# Recognition of YqhG by a minibinder

The target was YqhG, a protein from the Bacillaceae. Its site spanned several helices and neighbouring strands, where aromatic and aliphatic side chains lay among charged ones.

Target sequence: MAIENLHDFLTDYFTANHCGILENENGKVTIQLTDEMDELIMNRPFYWHYIKQIGQQGQPMKVTFITNPDRRDEQGEWVHFGSPRLHQIFNTLGQQGKITRQFEQVDTAMQRSPLIPWLVINLKIIYRGKHKKDELLSYGLQLINGTLVSPMMDKLIKLKLHTGIPDFCYTITPLIRYKSGYQRIIRYVEKYLNTKDYTWAKESWEHLYEEGKLLEYFYKDVSTDGEKQEQLKQSLSEIEKRFRPNISIDIVNGGIFYLSQQTSNTISSNG

Starting binder, 80 residues: NTEEFLKFLAEDDDDLDEDEIEDLRDIVKIIFKLKKFQKVFKEFLKELRKGAKGGSPVAKELLKLFEDIEKEIKKAAKKR

A model of the two together, with the target as the first chain:
Amino acid sequence: MAIENLHDFLTDYFTANHCGILENENGKVTIQLTDEMDELIMNRPFYWHYIKQIGQQGQPMKVTFITNPDRRDEQGEWVHFGSPRLHQIFNTLGQQGKITRQFEQVDTAMQRSPLIPWLVINLKIIYRGKHKKDELLSYGLQLINGTLVSPMMDKLIKLKLHTGIPDFCYTITPLIRYKSGYQRIIRYVEKYLNTKDYTWAKESWEHLYEEGKLLEYFYKDVSTDGEKQEQLKQSLSEIEKRFRPNISIDIVNGGIFYLSQQTSNTISSNG
Amino acid sequence: NTEEFLKFLAEDDDDLDEDEIEDLRDIVKIIFKLKKFQKVFKEFLKELRKGAKGGSPVAKELLKLFEDIEKEIKKAAKKR
């Protein structure tokens, strides 16, 4: 399942990374970045390198993102599913939890608290044909009871996560082996892809054949000339590579996320 | 990436053998299990066969080019 509300995703991402939300209305949001977030996404490494070298406090930017297409001409950065900014944000999530173990922060008073293991996989699906389209999917599977949640990253960005086990917490051993959990997620991806419309693929095949048929005038007598037949094979191979519809899938990142029982129940109810 | 994730799973689960790791690479093969996507290809192949029967040298060469794809689809169907 793709991100359903880009605006909410951005707002949640920056809030979870401790940025200030200054203005947020009708698909336009202004954000006060932290030092860390500015360094990660604002593409100004010389500024931060300089500030760190002289030992001074940096001045992180305020940035305005526009996700409402009716407002794209207003002052701010237009963000959509193909924009470099969104890919950069996904890369920061992938870098921090690339192939990783993460533990939810738990405010524990006096009692040991269990952390529930979740297998998390973020996927990129690329549809290639006459045109190219990308889709990002996020899945989480609870390794105790097999509950599947999508989109999982929308839930995880709201949490405070650490690389070490918090005080007074312990991890529960998975009841579902990683192989089985992985295979369950892959079967859901297969099911998802089997529900989609493939008119784009039909159009790509038709275009491929039409491009090939334009060659018939140049290769009418191919049966009598082996050199022309080899030229036709080469030309058709180039047309095939260019227009053949194809789907590729790659795992972007993921890992094992150890979440509190309360969070696990909440994610399962809303997923 | 996919290979890094599979290595992560293998390192944390000592009872994964080579056959199990190879099974996990099936994400690359998922395209051959997509019935609707493959139906579109099969319908396209029917049009190519009609063109080849009608004498089109382009249709004939395209059919030769796609023979490996048809074999891979049959192989994936049998492996289950």

All structures were computed, and each mutation's effect was inferred from the predicted interface rather than measured. Each design was made from, and compared with, the best so far, called the baseline. Residues cited with numbers up to 80 are the binder's, and higher numbers are the target's.

## The first helix and the central loop

Incorporating glutamine in place of Asn1, leucine in place of Thr2 and glutamate in place of Leu34 was predicted to reduce affinity sharply. Position 2 lost its hydrogen bonds to target Asp250 and Ile251, while Glu34 kept Leu193 but left Glu190, perhaps through charge repulsion. Either loss could have contributed, and the starting design remained the baseline.

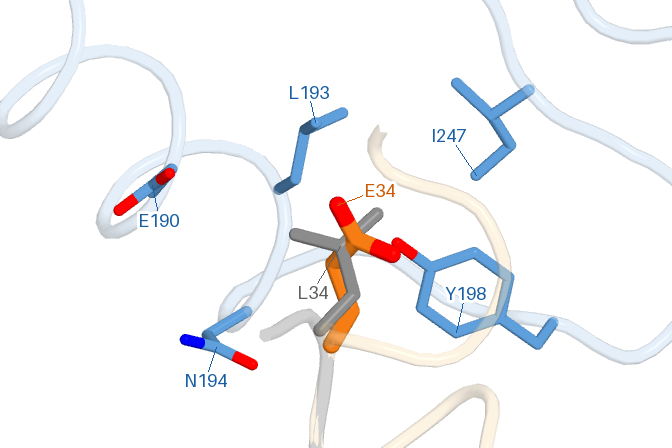
Glutamate (orange) in place of Leu34 (gray), with target residues including Glu190 and Leu193 in blue. Here and below, any dashes link polar atoms that lie close in one sampled model; the text follows the consensus of the predictions, so the two can differ.

For the design with serine in place of Asn1, tyrosine in place of Glu4 and methionine in place of Phe5, predicted affinity stayed level. Flexible, nonpolar Met5 met the same target residues as the ring had, including Ile99, Ile121 and Tyr182. Ser1 preserved a backbone hydrogen bond, and Tyr4 settled against Ile99.

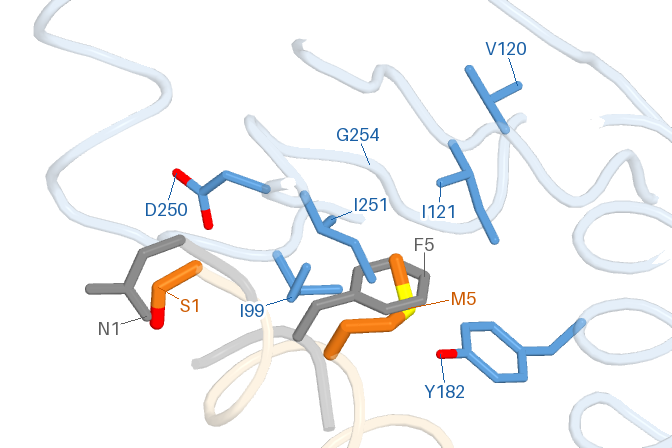
Methionine in place of Phe5 and serine in place of Asn1, with target Ile99, Ile121 and Ile251.

According to the prediction, methionine in place of Glu4 and isoleucine in place of Leu9 made the binder no better or worse at holding the target. Position 4 still only grazed the surface, and Ile9 kept leucine's contacts with Tyr178 and Tyr182 while adding Lys179.

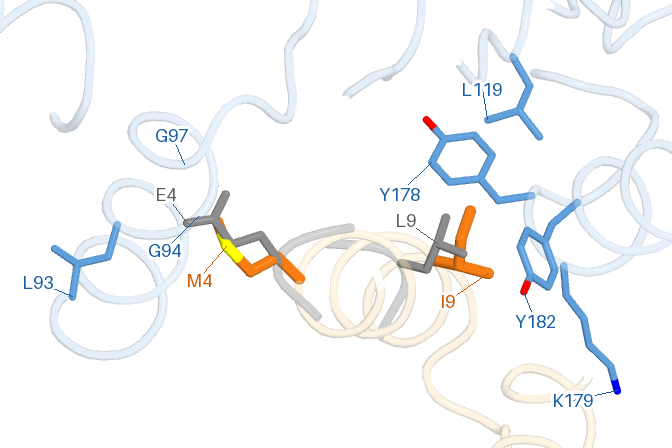
Isoleucine in place of Leu9 and methionine in place of Glu4, with target Gly97, Tyr178 and Tyr182.

With tyrosine in place of Leu9, phenylalanine in place of Leu34 and alanine in place of Phe41, computed affinity decreased greatly. Tyr9 traded Tyr182 for Leu119, and Phe34 added Asn194 and Tyr198. Ala41, in the third helix, still touched Trp205, although a methyl group presumably covered it less well than a ring. No single mutation could be blamed.

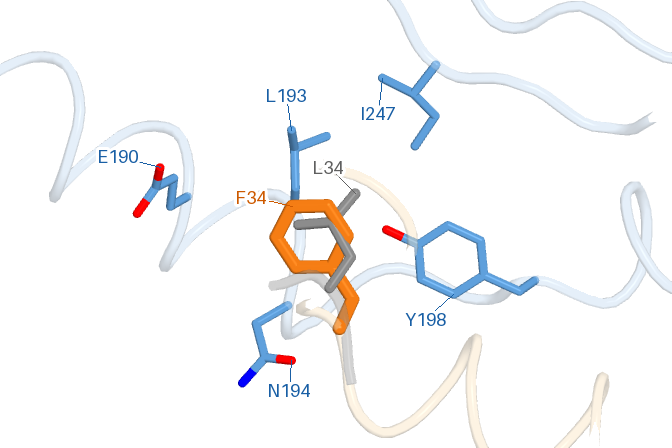
Phenylalanine in place of Leu34, with target Leu193, Asn194 and Tyr198.

## Along the second, third and fourth helices

Predicted binding, given glutamine in place of both Glu20 and Leu24 and methionine in place of Lys36, stayed level. The second helix gave up a salt bridge to Lys179 and packing against Tyr182, which suggested that these contacts were dispensable. Met36 lay against Tyr198 as lysine had.

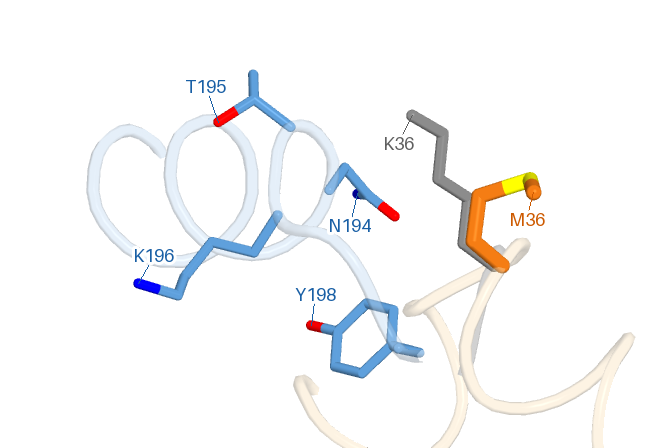
Methionine in place of Lys36, with target Asn194 and Tyr198.

With leucine in place of Glu61 and valine in place of Leu65, the binder's modelled hold loosened. Leu61 could not form glutamate's hydrogen bond to Gln229 and also lost Leu232, while the shorter Val65 scarcely reached Glu240. Together they appeared to thin the fourth helix's contact.

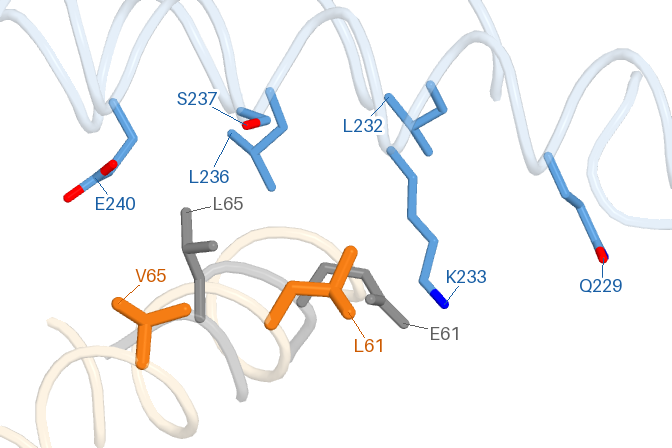
Leucine in place of Glu61 and valine in place of Leu65, with target Gln229, Leu236 and Glu240.

Incorporating leucine in place of Val28 and phenylalanine in place of Ile73 was predicted to boost affinity. Valine had made no lasting contact, whereas leucine, one carbon longer, reached from the second helix to the nonpolar Ile186, Ile249 and Ile251. Position 73 stayed off the target, making Leu28 the likelier cause, though it was not tested alone. Both mutations entered the baseline.

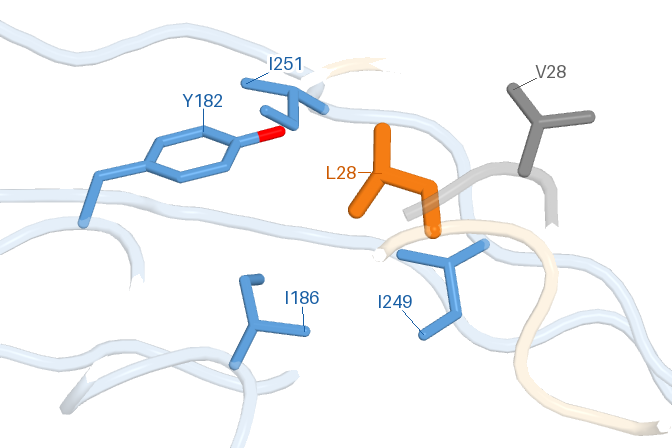
Leucine in place of Val28, with target Ile186, Ile249 and Ile251.

## The loops and their flanking helices

For the design with tyrosine in place of Lys7 and glutamine in place of Leu16, expected affinity stayed about that of the new baseline. Neither residue at position 7 engaged the target, and Gln16 gave up the loop's contact with Lys179 at no evident cost.

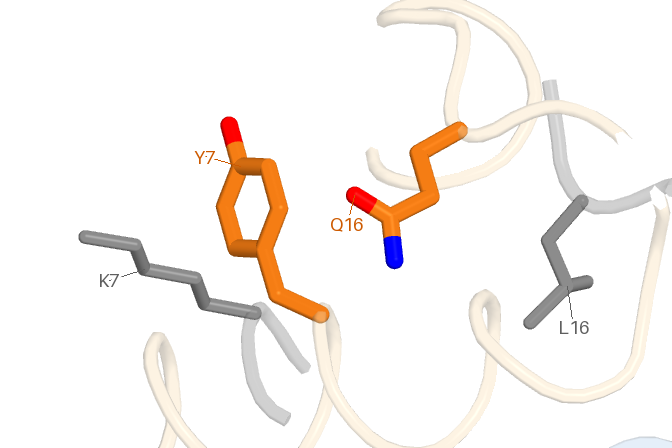
Glutamine in place of Leu16 and tyrosine in place of Lys7, with the old binder laid onto the new pose and no target residue near enough to draw.

According to the prediction, histidine in place of Lys36 and serine in place of Leu65 left the binder about as good at holding the target. His36 kept Tyr198 and added a hydrogen bond to the Asn194 backbone. Ser65 exchanged packing against Leu236 for a hydrogen bond to Glu240, possibly an even trade.

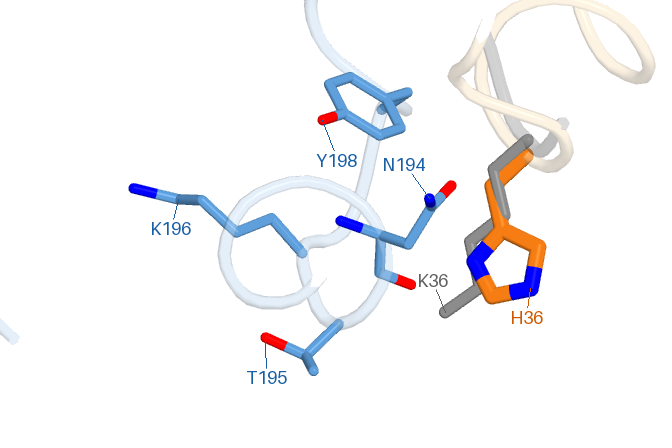
Histidine in place of Lys36, with target Asn194 and Tyr198.

With methionine in place of Leu24, phenylalanine in place of Ile31 and isoleucine in place of Phe37, predicted affinity increased. Ile31 had touched only Ile247, but the broader Phe31 also met Trp205, Pro245 and Asn246. Ile37 withdrew from that region, keeping only Tyr198, while Met24 retained most of leucine's contacts. A ring may have fitted this patch better from the loop than from the third helix. All three mutations were carried forward.

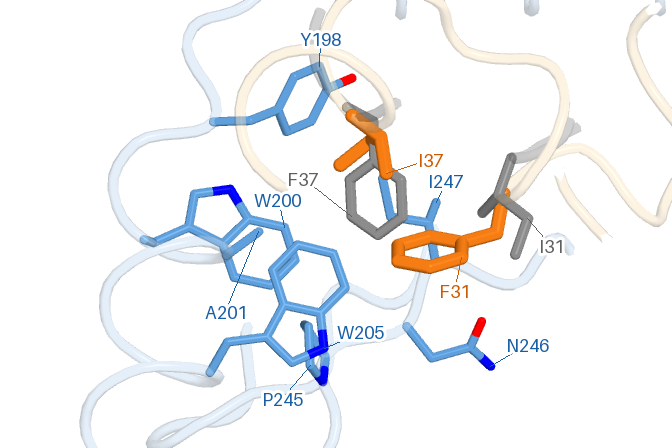
Isoleucine in place of Phe37 and phenylalanine in place of Ile31, with target Tyr198, Trp205, Pro245 and Ile247.

## Polar contacts and their nonpolar neighbours

Computed binding, given glutamate in place of Ile27 and glutamine in place of Glu61, stayed level. Glu27 left Tyr182 and Ile186 but hydrogen-bonded to Gln183. Gln61 kept only Leu236, so the bond to Gln229 did not seem essential.

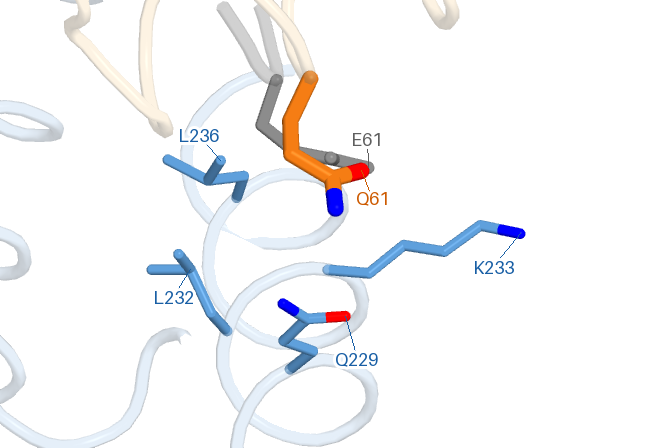
Glutamine in place of Glu61, with target Gln229 and Leu236.

With glutamate in place of both Asp12 and Gly51 and tyrosine in place of Phe44, the predicted grip held steady. Glu12 preserved the salt bridge to Arg101. Tyr44 hydrogen-bonded to the Trp205 backbone but left Tyr209, which Glu51 now engaged, perhaps in compensation.

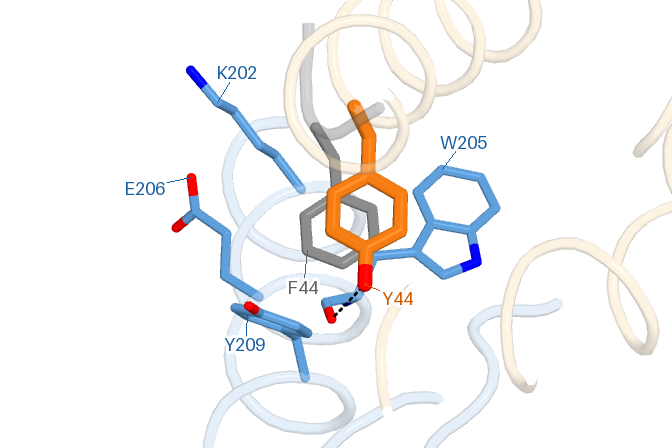
Tyrosine in place of Phe44, with target Trp205, Glu206 and Tyr209.

Incorporating glutamate in place of Asp12 and aspartate in place of Leu34 was predicted to reduce affinity. Glu12 made the same contacts as in the preceding design, which pointed to Asp34. This short, charged side chain only brushed Leu193, where leucine had packed, and neighbouring Lys35 lost its backbone hydrogen bond to Asn194.

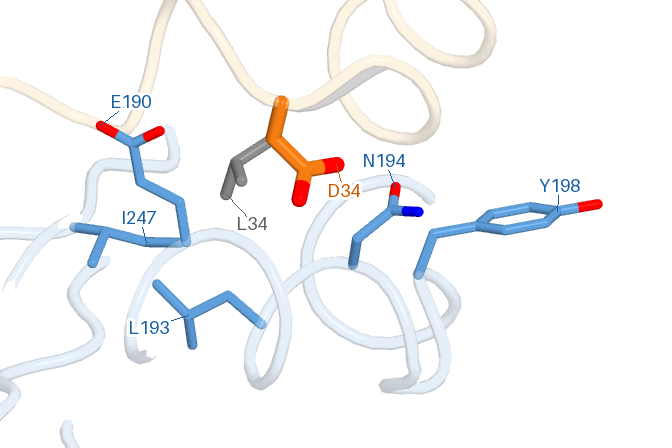
Aspartate in place of Leu34, with target Glu190, Leu193 and Asn194.

## Around target Tyr209

For the design with glutamine in place of Phe32 and isoleucine in place of Ala59, predicted affinity fell steeply. Ala59 had rested on Tyr209, and Phe32 had made no stable target contact. The variant could not be placed reliably, so contacts could not explain the result.

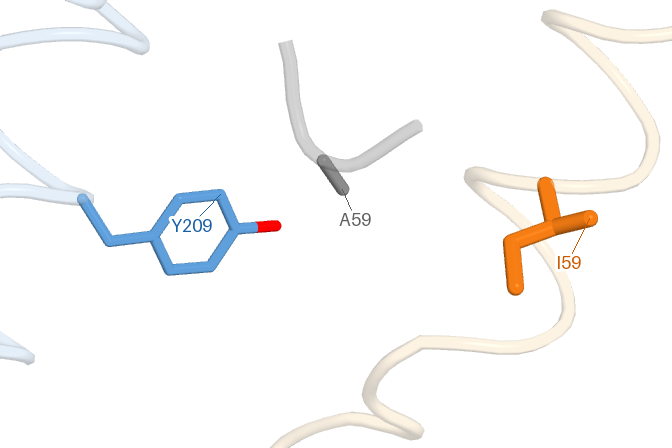
Isoleucine in place of Ala59, with target Tyr209 and the variant laid onto the baseline's pose.

According to the prediction, phenylalanine in place of Leu9, methionine in place of Glu47 and glutamine in place of Ala59 made the binder neither better nor worse at holding the target. Phe9 kept Tyr178 and added Leu119, and Met47 removed a negative charge near Glu206. Gln59 left Tyr209 for Lys213 and a hydrogen bond to Glu216, suggesting that this position could accept a larger side chain if it was flexible.

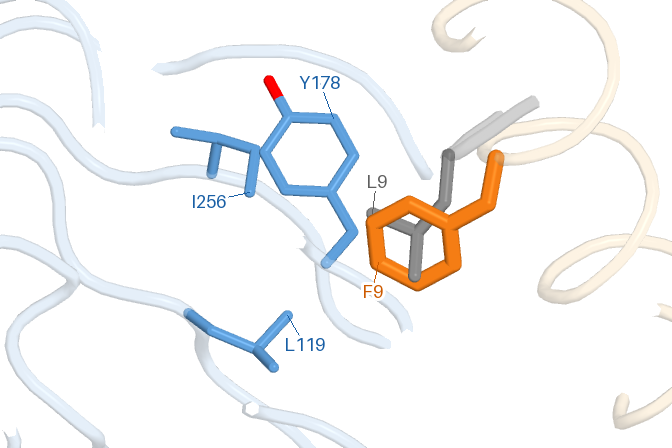
Phenylalanine in place of Leu9, with target Leu119, Tyr178 and Ile256.

## The interface as a whole

The best design carried Met24, Leu28, Phe31, Ile37 and Phe73. Its interface was modelled with confidence, and it was predicted to bind better than the starting design.

Final binder: NTEEFLKFLAEDDDDLDEDEIEDMRDILKIFFKLKKIQKVFKEFLKELRKGAKGGSPVAKELLKLFEDIEKEFKKAAKKR

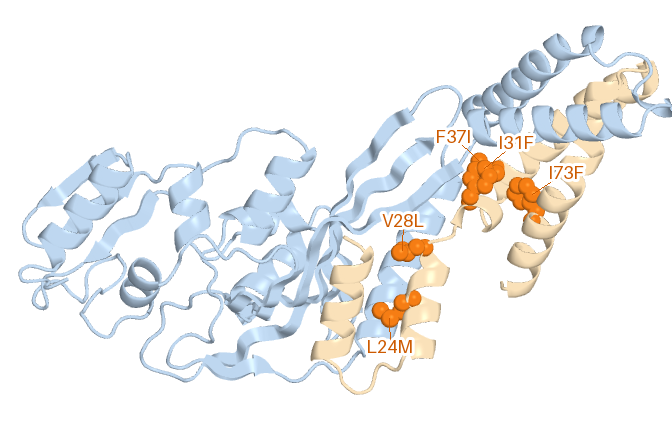
The final complex, with the target pale blue, the binder pale orange and the mutated side chains as orange spheres.

The predictions favored an extended nonpolar face. In the first helix, phenylalanine or methionine at position 5 and the ring of Phe8 covered the target's strands, while an acid at position 12 paired with Arg101. Farther along, aromatic residues at positions 41 and 44 lay against Trp205. The predicted gains came in designs that put leucine at position 28, against Ile186 and Ile249, and phenylalanine at position 31, against Trp205 and Ile247, alongside a smaller residue at position 37.

The predictions also favored keeping leucine at position 34 and avoiding acids there, since every replacement fared worse, although always in company with other mutations. Leu2, Ala41 and the pairs Leu61 with Val65 and Gln32 with Ile59 likewise appeared only in poorer designs. Positions 4, 24 and 36 tolerated varied chemistry, and new hydrogen bonds were no guarantee of higher predicted affinity.